# Notebook: substitutions in an antibody Fv against a DUF2188 domain-containing protein

## The starting design

The target was a DUF2188 domain-containing protein from Lysobacter, and the binder was an antibody Fv. All structures and binding effects given here were computed from predicted models; none was measured.

Target sequence: MRRVTFYAMQVGDHWEVACSQRGIEPQRHEDRARALAAAQEGAQGLWARERIATAVVVSEDDGGWHQAATYGDLLDF

Starting design: VH: EVQLQQSGPELVKPGASVKISCKASGYIDEFDVINWVKQSPEKSLEWIGEMATRYAPPTYNQNFKAKATLTVDQSSSTAYMQLKSLTSEDSAVYYCARSLEDTNDPLAGVMDVWGTGTTVTVSS VL: DIQMTQSPASLSASVGATVTITCRTSENVKGDIAWYQQRQGKSPQLLVYAADNLADGVPSRFSGSGSGTQYSLKINSLQSEDVARYYCQHIGADYTTFGGGTQLEIK

Folding the sequences together gives this model.
């Protein structure tokens, strides 16, 4: 089963958090730290409540991406 | 209805690089993922990696991290895979394949549309 | 990483026969298994997803089953057009893995 991913990404002069699951709208944040914290809270919360494996990825200044966190193993429980 | 058209066959020398294209015709959903798969002459399949079309963080099979680079051009609905430092072991048919990202769908991670395939031959 | 063992590697059977192809996994994959058909000279095509769901347009003589570490693709009433190579796939959280494949021929 694929991991649910939370994306913290820069969009122009603001940041957004999006999700790999359909039906979750992107949420705007003023800076990277707030976006990252919100993505981590969402990802950790989904694992804790639903036992759905999750990840957080964050956009970098050089146009790349960085996996900032993972919650839950693929085959646990 | 989605179809994936890949670029034509490549005959290249050892040490060269090649860039394979995978153009989607029809609607590409924002939750679509493009996978790349190597089929060896012995017909084994290896997953190379994937790249979501709406947000571009590629994920690689560790065995291909030093070999392959995945990119997507959303404006042309085209995915690319570059293979570098080619050797005879890289001679294969390479496929792109669409899967869904949405884990609420039982088709998530399942390759329900495959490209036409690109044969890469690395000469001796 | 999940180890995938697909058997048999090759199979020959008559038109009308029932054949079974098996995929064994090194760990419980909880039904996250798909099956593909590849006819010679063609791209693979999806047959079965989530262990036992038949993809649209696939004839009802194909079926998938299994749980835990053992999964099977069954073909009833084998037809000449079923000559192909068959693969199982495990869909993991961070990666995907294919079985070694099974070449099916008609006697």
């Amino acid at each position: 089963m694929r991991r649910v991913t939370f994306y913290a990404m820069q969009v122009g002069d603001h940041w957004e958090v999006a999700c790999s699951q359909r039906g979750i709208e992107p949420q705007r944040h003023e800076d990277r730290a707030r976006a990252l914290a919100a993505a981590q809270e969402g990802a950790q919360g989904l694992w804790a409540r639903e036992r759905i494996a999750t990840a957080v990825v964050v956009s970098e200044d050089d146009g790349g991406w960085h996996q900032a966190a993972t919650y839950g193993d693929l085959l646990d429980f | 209805e989605v179809q994936l058209q890949q670029s034509g066959p490549e005959l290249v020398k050892p040490g060269a690089s090649v860039k394979i294209s995978c153009k989607a015709s029809g609607y590409i959903d924002e939750f679509d993922v493009i996978n790349w798969v190597k089929q060896s002459p012995e017909k084994s399949l290896e997953w190379i990696g994937e790249m979501a079309t709406r947000y571009a963080p590629p994920t690689y099979n560790q065995n291909f991290k030093a070999k392959a680079t995945l990119t997507v051009d959303q404006s042309s609905s085209t995915a690319y895979m570059q293979l570098k430092s080619l050797t005879s072991e890289d001679s294969a048919v390479y496929y792109c394949a669409r899967s869904l990202e949405d884990t609420n769908d039982p088709l998530a991670g399942v390759m329900d549309v495959w490209g036409t395939g690109t044969t890469v031959t690395v000469s001796s | 990483d999940i180890q995938m063992t697909q058997s048999p590697a090759s199979l020959s059977a008559s038109v009308g026969a029932t054949v079974t192809i098996t995929c064994r996994t090194s760990e419980n994959v909880k039904g996250d298994i798909a099956w593909y058909q590849q006819r010679q000279g063609k791209s693979p095509q999806l047959l079965v997803y989530a262990a036992d769901n038949l993809a649209d347009g696939v004839p009802s003589r194909f079926s998938g089953s299994g749980s835990g570490t053992q999964y099977s693709l069954k073909i009833n009433s084998l037809q000449s057009e079923d000559v192909a190579r068959y693969y199982c796939q495990h869909i993991g959280a961070d990666y995907t893995t294919f079985g070694g494949g099974t070449q099916l021929e008609i006697k």

Numbering is sequential along each chain. H: and L: mark the binder's heavy and light chains.

The target's face combined arginines (Arg2, Arg3, Arg22) with a greasy, aromatic strand patch (Tyr7, Met9, Val57, Trp65). Acids on the binder met the arginines: H:Asp29 and H:Asp102 paired with target Arg22, H:Glu50 with Arg2, and L:Asp94 with Arg3. In CDR-H2, H:Tyr55 and H:Pro57 lay against the strand patch. CDR-H3 reached Tyr7 and Gln21 through hydrogen bonds, while CDR-L3 ran along target residues Met1 to Arg3, largely through its backbone.

## H:Leu100Ser

H:Leu100 sat in CDR-H3 and made no lasting contact with the target. The substitution exchanged a greasy side chain for a small polar one. H:Leu100Ser, placed in the parent, was predicted to leave binding about where it was, so the parent stayed unchanged. H:Ser100 made no lasting contact either, which fits the flat result.

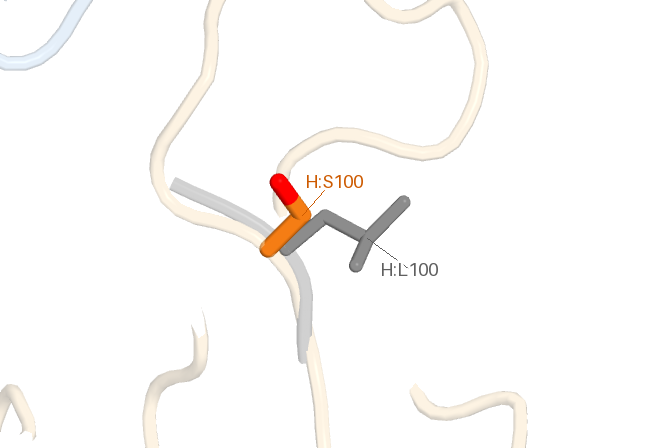
Close-up of H:Leu100Ser, with the old side chain gray, the new one orange and the target blue, though no target residue is close enough to be drawn. In every panel, a dashed line is a polar contact in that particular model; the text follows the consensus of the predictions, so the two can differ.

## H:Phe31Tyr/L:Glu27Leu/L:Tyr95His

H:Phe31, in CDR-H1, packed against target Ser20 and Arg22. L:Glu27, in CDR-L1, lay on Leu75, and L:Tyr95, in CDR-L3, only grazed Arg2. Relative to the parent, the triple substitution was predicted likely beneficial for binding, and it became the new parent. H:Tyr31 kept both neighbors and added Gln21; L:Leu27 moved to Phe77, and L:His95 still only grazed Arg2. A tyrosine's ring and hydroxyl plausibly suit this mixed polar surface, but the three changes were not separated.

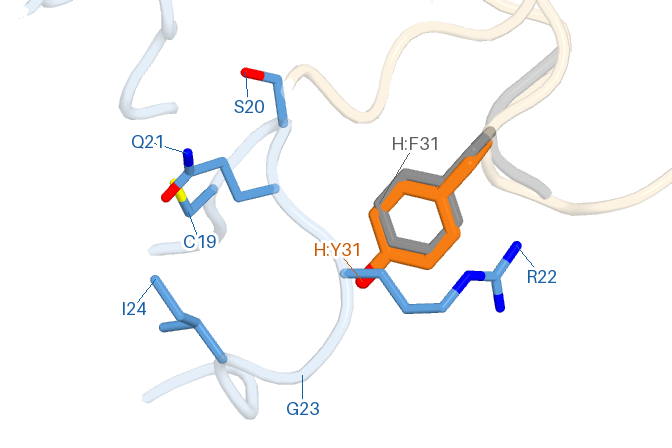
Close-up of H:Phe31Tyr with target residues Cys19, Ser20, Gln21, Arg22, Gly23 and Ile24.

## H:Leu100Ser, in the new parent

The same CDR-H3 substitution was repeated in the changed background, where H:Leu100 again had no lasting contact. In this model, H:Leu100Ser appeared to leave the binder better at binding the target, and it was carried forward. H:Ser100 now brushed Arg2, yet light-chain contacts from L:Leu27 to Phe77 and from L:Ile91 and L:Gly92 to Arg2 disappeared. The contacts do not explain the gain.

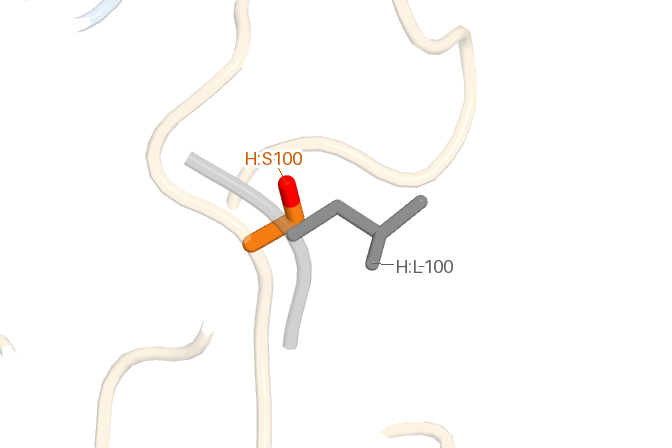
Close-up of H:Leu100Ser in the new parent, with no target residue close enough to be drawn.

## L:Gly92Asn

L:Gly92, in CDR-L3, lightly touched target Met1, Arg2 and Leu74. Asparagine put a polar side chain where there had been none. The L:Gly92Asn variant was dropped: it was predicted to bind the target far worse. L:Asn92 kept only a glancing contact with Leu74, and H:Tyr31 lost Gln21. The added bulk may have been hard to fit at this close approach.

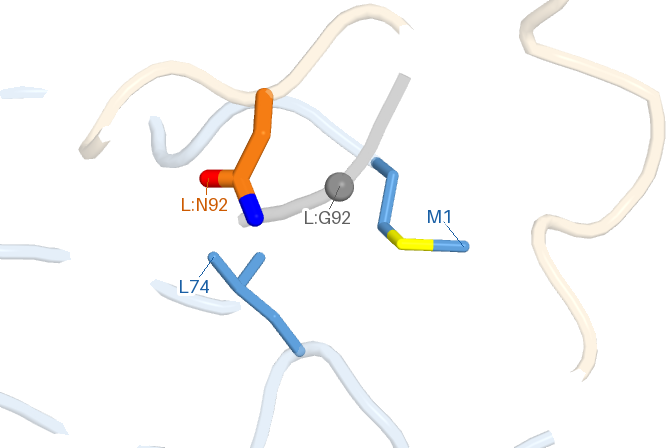
Close-up of L:Gly92Asn with target residues Met1 and Leu74.

## H:Tyr31Met/H:Asp102Ser/H:Thr103Ser

H:Tyr31 packed on target Ser20, Gln21 and Arg22. H:Asp102 formed a salt bridge with Arg22 and bonded to its backbone, while H:Thr103 packed on Arg2 and Val4 and hydrogen-bonded to Gln21. Should these substitutions be adopted, the prediction was that the target would be held far more weakly; the parent stood. H:Met31 lost Gln21, H:Ser102 kept the backbone bond but not the salt bridge, and H:Ser103 lost its packing. Losing the negative charge opposite Arg22 probably hurt, though the shares of the three changes are unknown.

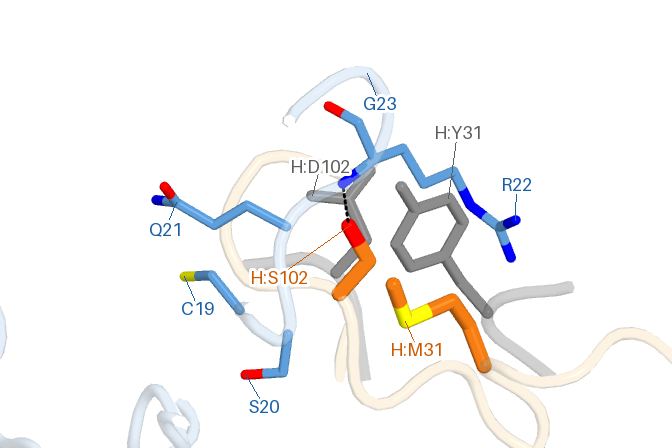
Close-up of H:Tyr31Met and H:Asp102Ser with target residues Cys19, Ser20, Gln21, Arg22 and Gly23.

## H:Tyr31His/H:Ala108Leu/L:Leu27Arg

H:Tyr31 still covered Ser20, Gln21 and Arg22. H:Ala108, in CDR-H3, brushed Arg2, and L:Leu27 packed on Leu75. Placed in the parent, this combination was predicted to shift binding strongly and unfavorably, and it was not kept. H:His31 retained its neighbors and gained a hydrogen bond to the backbone of Ser20; H:Leu108 packed on Met1 and Arg2, and L:Arg27 stayed on Leu75. H:Thr103 lost Arg2 and H:Asn104 its bond to Gln21, but the contacts as a whole do not account for so large a drop.

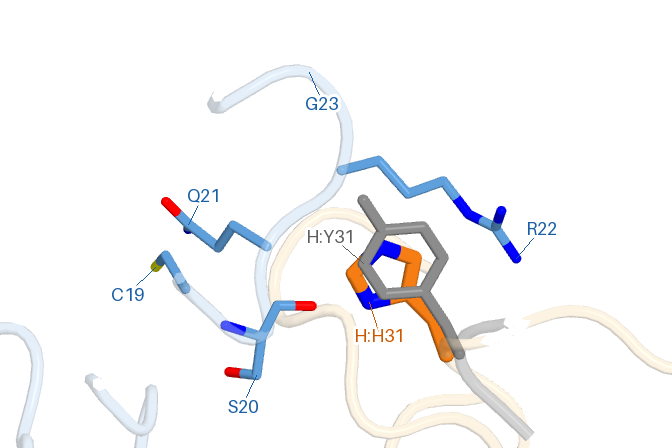
Close-up of H:Tyr31His with target residues Cys19, Ser20, Gln21, Arg22 and Gly23.

## H:Glu50Val/H:Ser100Glu/H:Glu101Phe

H:Glu50, in CDR-H2, formed a salt bridge with Arg2. H:Ser100 grazed the same arginine, and H:Glu101 hydrogen-bonded to Tyr7 while packing on Ser20. Relative to the parent, the triple substitution was predicted likely to be severely detrimental to binding, and the parent remained. H:Val50 turned to Met1, H:Glu100 gained a salt bridge with Arg22, and H:Phe101 kept only Ser20. The new charge pair apparently did not repay the lost polar contacts at positions 50 and 101.

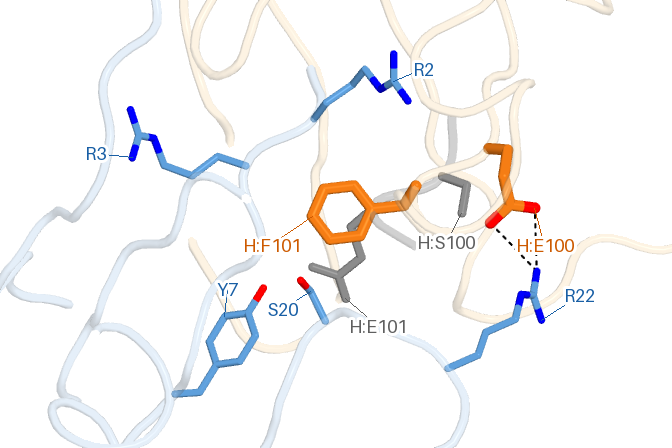
Close-up of H:Glu101Phe and H:Ser100Glu with target residues Arg2, Arg3, Tyr7, Ser20 and Arg22.

## H:Tyr31Ile

This variant tested position 31 alone, where H:Tyr31 packed on Ser20, Gln21 and Arg22. In this model, H:Tyr31Ile appeared to leave the binder far worse at binding the target, so tyrosine stayed. H:Ile31 had no lasting contact. The salt bridges from H:Asp29 and H:Asp102 to Arg22 also vanished, with H:Asp32 forming one instead. Isoleucine lacks both ring and hydroxyl, a likely reason it could not replace tyrosine here.

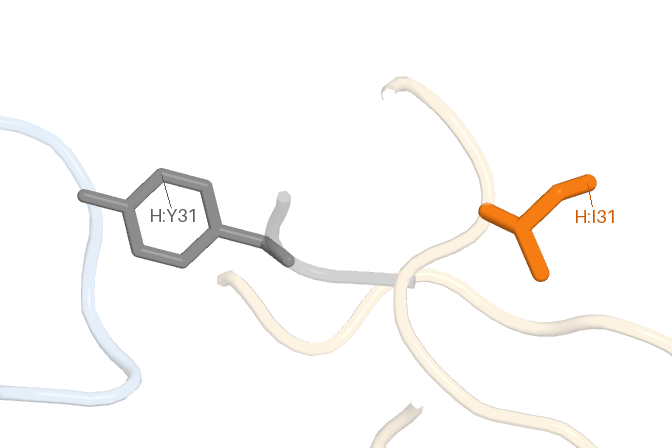
Close-up of H:Tyr31Ile, with the old binder laid onto the new pose and no target residue close enough to be drawn.

## L:Asp32Phe/L:Ile91Leu/L:Gly92Arg

L:Asp32, in CDR-L1, packed on Met1 and hydrogen-bonded to its backbone. L:Ile91 shared a backbone-to-backbone bond with Met1, and L:Gly92 lightly touched Met1, Arg2 and Leu74. The combined variant was dropped, with weaker binding predicted. L:Phe32 kept only packing, L:Leu91 kept its backbone bond, and L:Arg92 bonded to the backbone of Leu74, Leu75 and Phe77. L:Ala93 lost its bond to Met1 and its packing on Arg3. The new arginine's reach probably came at the expense of the existing light-chain fit.

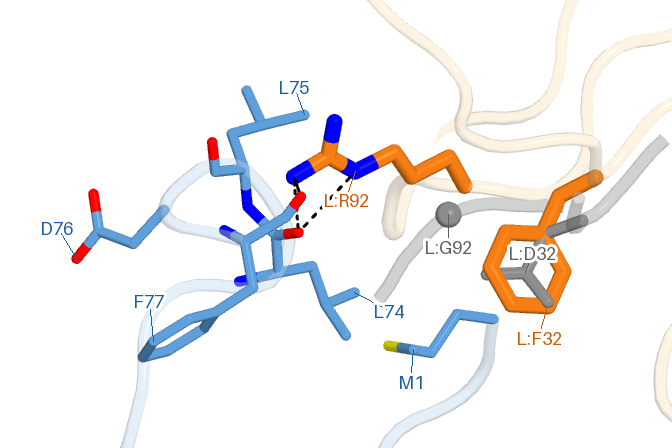
Close-up of L:Gly92Arg and L:Asp32Phe with target residues Met1, Leu74, Leu75, Asp76 and Phe77.

## H:Val33Leu/H:Ser100Thr/L:Ala93Asp

H:Val33, in CDR-H1, and H:Ser100 each brushed Arg2. L:Ala93 packed on Arg3 and joined Met1 backbone to backbone. Should this combination be adopted, the target was predicted to be held far more weakly; the parent was retained. The two heavy-chain replacements still only brushed Arg2. L:Asp93 gained a salt bridge with Arg3, but L:Asp94 lost its own. The second acid seems to have competed for an arginine already paired, rather than adding a new attraction.

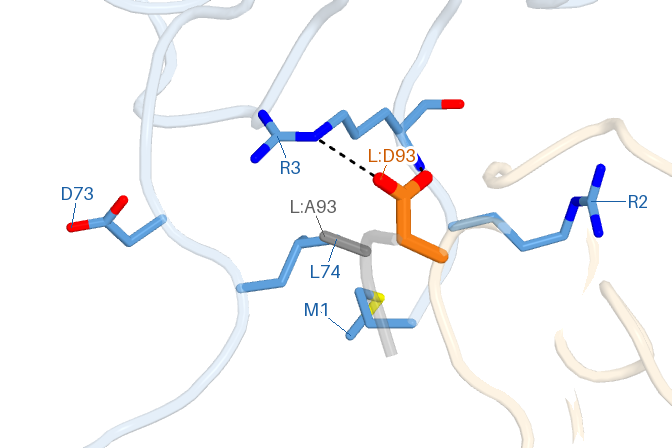
Close-up of L:Ala93Asp with target residues Met1, Arg2, Arg3, Asp73 and Leu74.

## H:Pro57Tyr/L:Leu27Glu/L:His95Tyr

H:Pro57, in CDR-H2, packed on Trp65. L:Leu27 packed on Leu75, and L:His95 had no lasting contact. Placed in the parent, the combination was predicted to shift binding strongly and favorably, and it became the new parent. H:Tyr57 spread over Thr5, Tyr7, Val57 and Trp65. L:Glu27 stayed on Leu75, and L:Tyr95 remained without lasting contact. A broad aromatic side chain plausibly suits this patch better than proline, though the bundle leaves its share unproven.

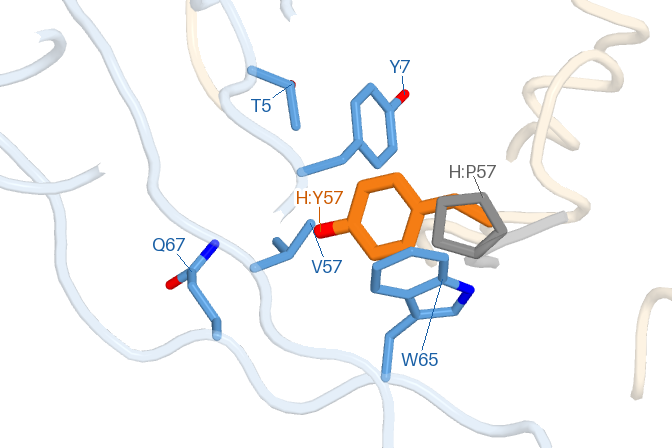
Close-up of H:Pro57Tyr with target residues Thr5, Tyr7, Val57, Trp65 and Gln67.

## H:Tyr55Arg/H:Asp102Gly/H:Thr103Arg

H:Tyr55 packed on Tyr7, Met9, Ala18 and Trp65, and its backbone bonded to Trp65. H:Asp102 held Arg22 by a salt bridge, and H:Thr103 packed on Arg2 and Val4 while bonding to Gln21. Relative to the parent, these substitutions were predicted likely detrimental to binding, and they were set aside. H:Arg55 lost Ala18 and Trp65 packing, H:Gly102 only brushed Ser20 and Arg22, and H:Arg103 found Met1, Val4 and Ile52. Adding positive charge and removing an acid probably suited this arginine-bearing surface poorly.

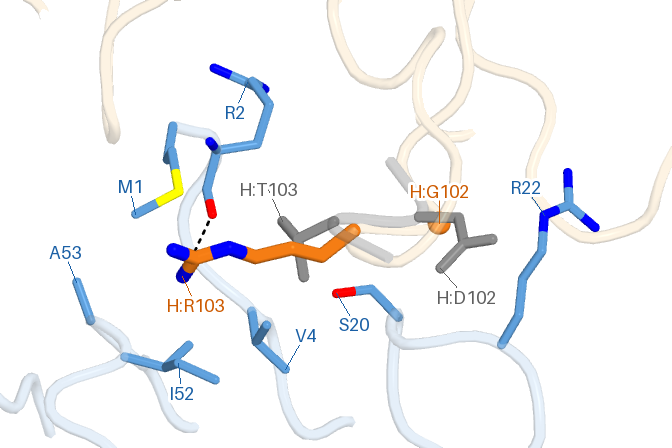
Close-up of H:Thr103Arg and H:Asp102Gly with target residues Met1, Arg2, Val4, Ser20, Arg22, Ile52 and Ala53.

## H:Tyr31His/H:Ile34Met/H:Asn104Asp

H:Tyr31 packed on Ser20 and Arg22, H:Ile34 had no lasting contact, and H:Asn104 hydrogen-bonded to Gln21. In this model, the combination appeared to leave the binder worse at binding the target, and the parent stood. H:His31 kept its packing and gained a bond to the Ser20 backbone, while H:Met34 stayed out of contact. H:Asp104 merely brushed Gln21 and Arg22; losing the Gln21 bond may have contributed.

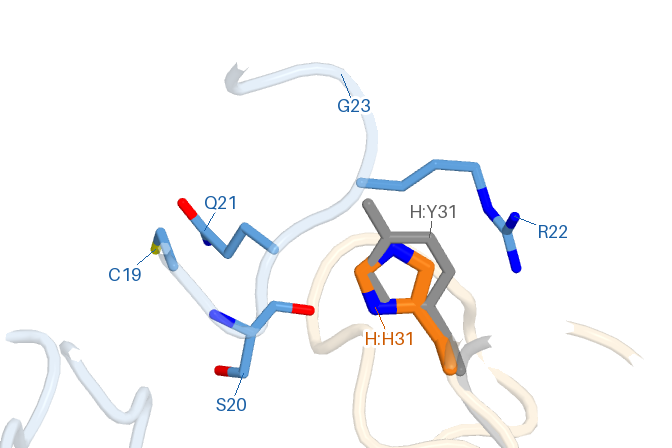
Close-up of H:Tyr31His with target residues Cys19, Ser20, Gln21, Arg22 and Gly23.

## L:Gly92Ser

L:Gly92 lightly touched Met1 and Arg2. Serine offered a much smaller addition than asparagine or arginine. The L:Gly92Ser variant brought no predicted gain or loss of note, and glycine was kept. L:Ser92 made the same light contacts, suggesting that a very small side chain can be accommodated.

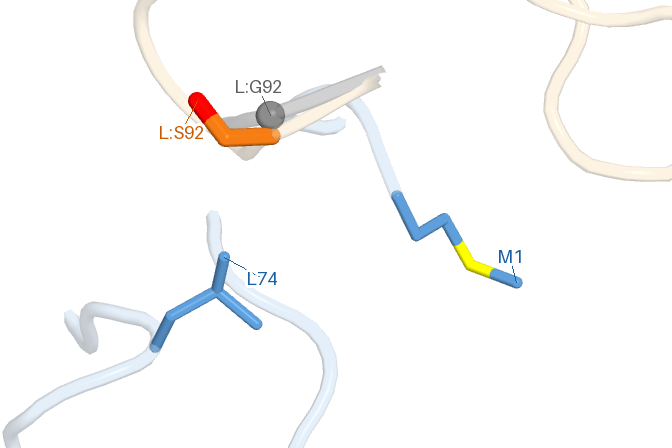
Close-up of L:Gly92Ser with target residues Met1 and Leu74.

## H:Asp29Asn/H:Glu101Trp/L:Lys30Arg

H:Asp29 formed a salt bridge with Arg22, H:Glu101 bonded to Tyr7 and packed on Ser20, and L:Lys30 had no lasting contact. Should these substitutions be adopted, the target was predicted to be held more weakly; they were not carried forward. H:Trp101 kept the Tyr7 bond and added packing on Tyr7 and Cys19, but H:Asn29 lost its contact and L:Arg30 gained none. Neutral asparagine cannot replace aspartate's charge attraction to Arg22, a likely part of the loss.

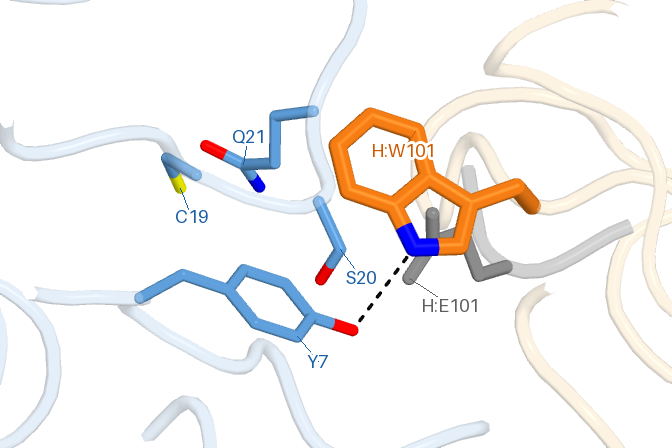
Close-up of H:Glu101Trp with target residues Tyr7, Cys19, Ser20 and Gln21.

## H:Tyr55His/H:Tyr57Glu/L:Ala93Met

H:Tyr55 covered Tyr7, Met9, Ala18 and Trp65, and H:Tyr57 covered Thr5, Tyr7, Val57 and Trp65. L:Ala93 packed on Arg3 and bonded to the Met1 backbone. Placed in the parent, the combination was predicted to shift binding strongly and unfavorably, leaving the parent in place. H:His55 kept only its backbone bond to Trp65, H:Glu57 kept only Trp65, and L:Met93 added Ala53. The loss of two broad aromatic contacts probably outweighed that addition.

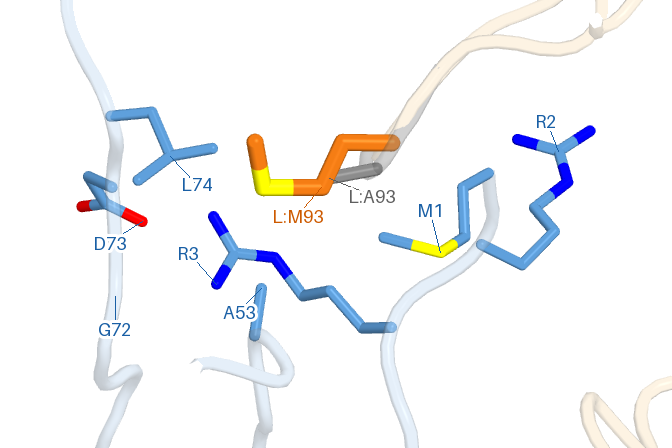
Close-up of L:Ala93Met with target residues Met1, Arg2, Arg3, Ala53, Gly72, Asp73 and Leu74.

## The final design

The best design was the parent established with H:Pro57Tyr. It differed from the start by H:Phe31Tyr, H:Pro57Tyr and H:Leu100Ser; both altered light-chain positions had returned to their original residues. Its predicted binding was far better than the start's.

Final design: VH: EVQLQQSGPELVKPGASVKISCKASGYIDEYDVINWVKQSPEKSLEWIGEMATRYAYPTYNQNFKAKATLTVDQSSSTAYMQLKSLTSEDSAVYYCARSSEDTNDPLAGVMDVWGTGTTVTVSS VL: DIQMTQSPASLSASVGATVTITCRTSENVKGDIAWYQQRQGKSPQLLVYAADNLADGVPSRFSGSGSGTQYSLKINSLQSEDVARYYCQHIGADYTTFGGGTQLEIK

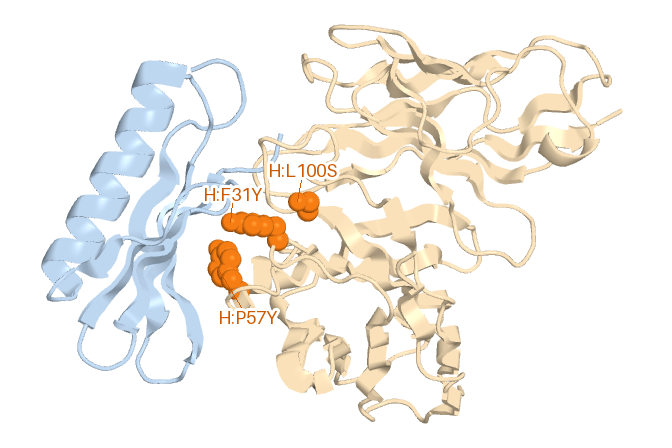
The whole final complex, with the target pale blue, the binder pale orange and the side chains that differ from the start shown as orange spheres.

## What this target wants from a binder

The predictions favored aromatic side chains at H:55 and H:57 over the Tyr7 and Trp65 patch, and tyrosine at H:31 beside Ser20 and Arg22. Isoleucine at H:31 failed on its own; methionine and histidine fared poorly only in combinations.

They also favored keeping the acids: H:Asp29 and H:Asp102 for Arg22, H:Glu50 for Arg2, and L:Asp94 for Arg3. Small polar side chains at H:103 and H:104 suited Gln21. H:Ser100 helped in one background and was neutral in another, without a clear contact reason.

On the light chain, L:Asp32 and the CDR-L3 backbone held Met1. Position L:92 favored glycine or serine; asparagine was strongly unfavorable, and arginine did poorly in company. The predictions advised against extra positive charge near the arginines, a second acid crowding Arg3, and charged replacements on the aromatic patch, although most of these warnings came from combined substitutions.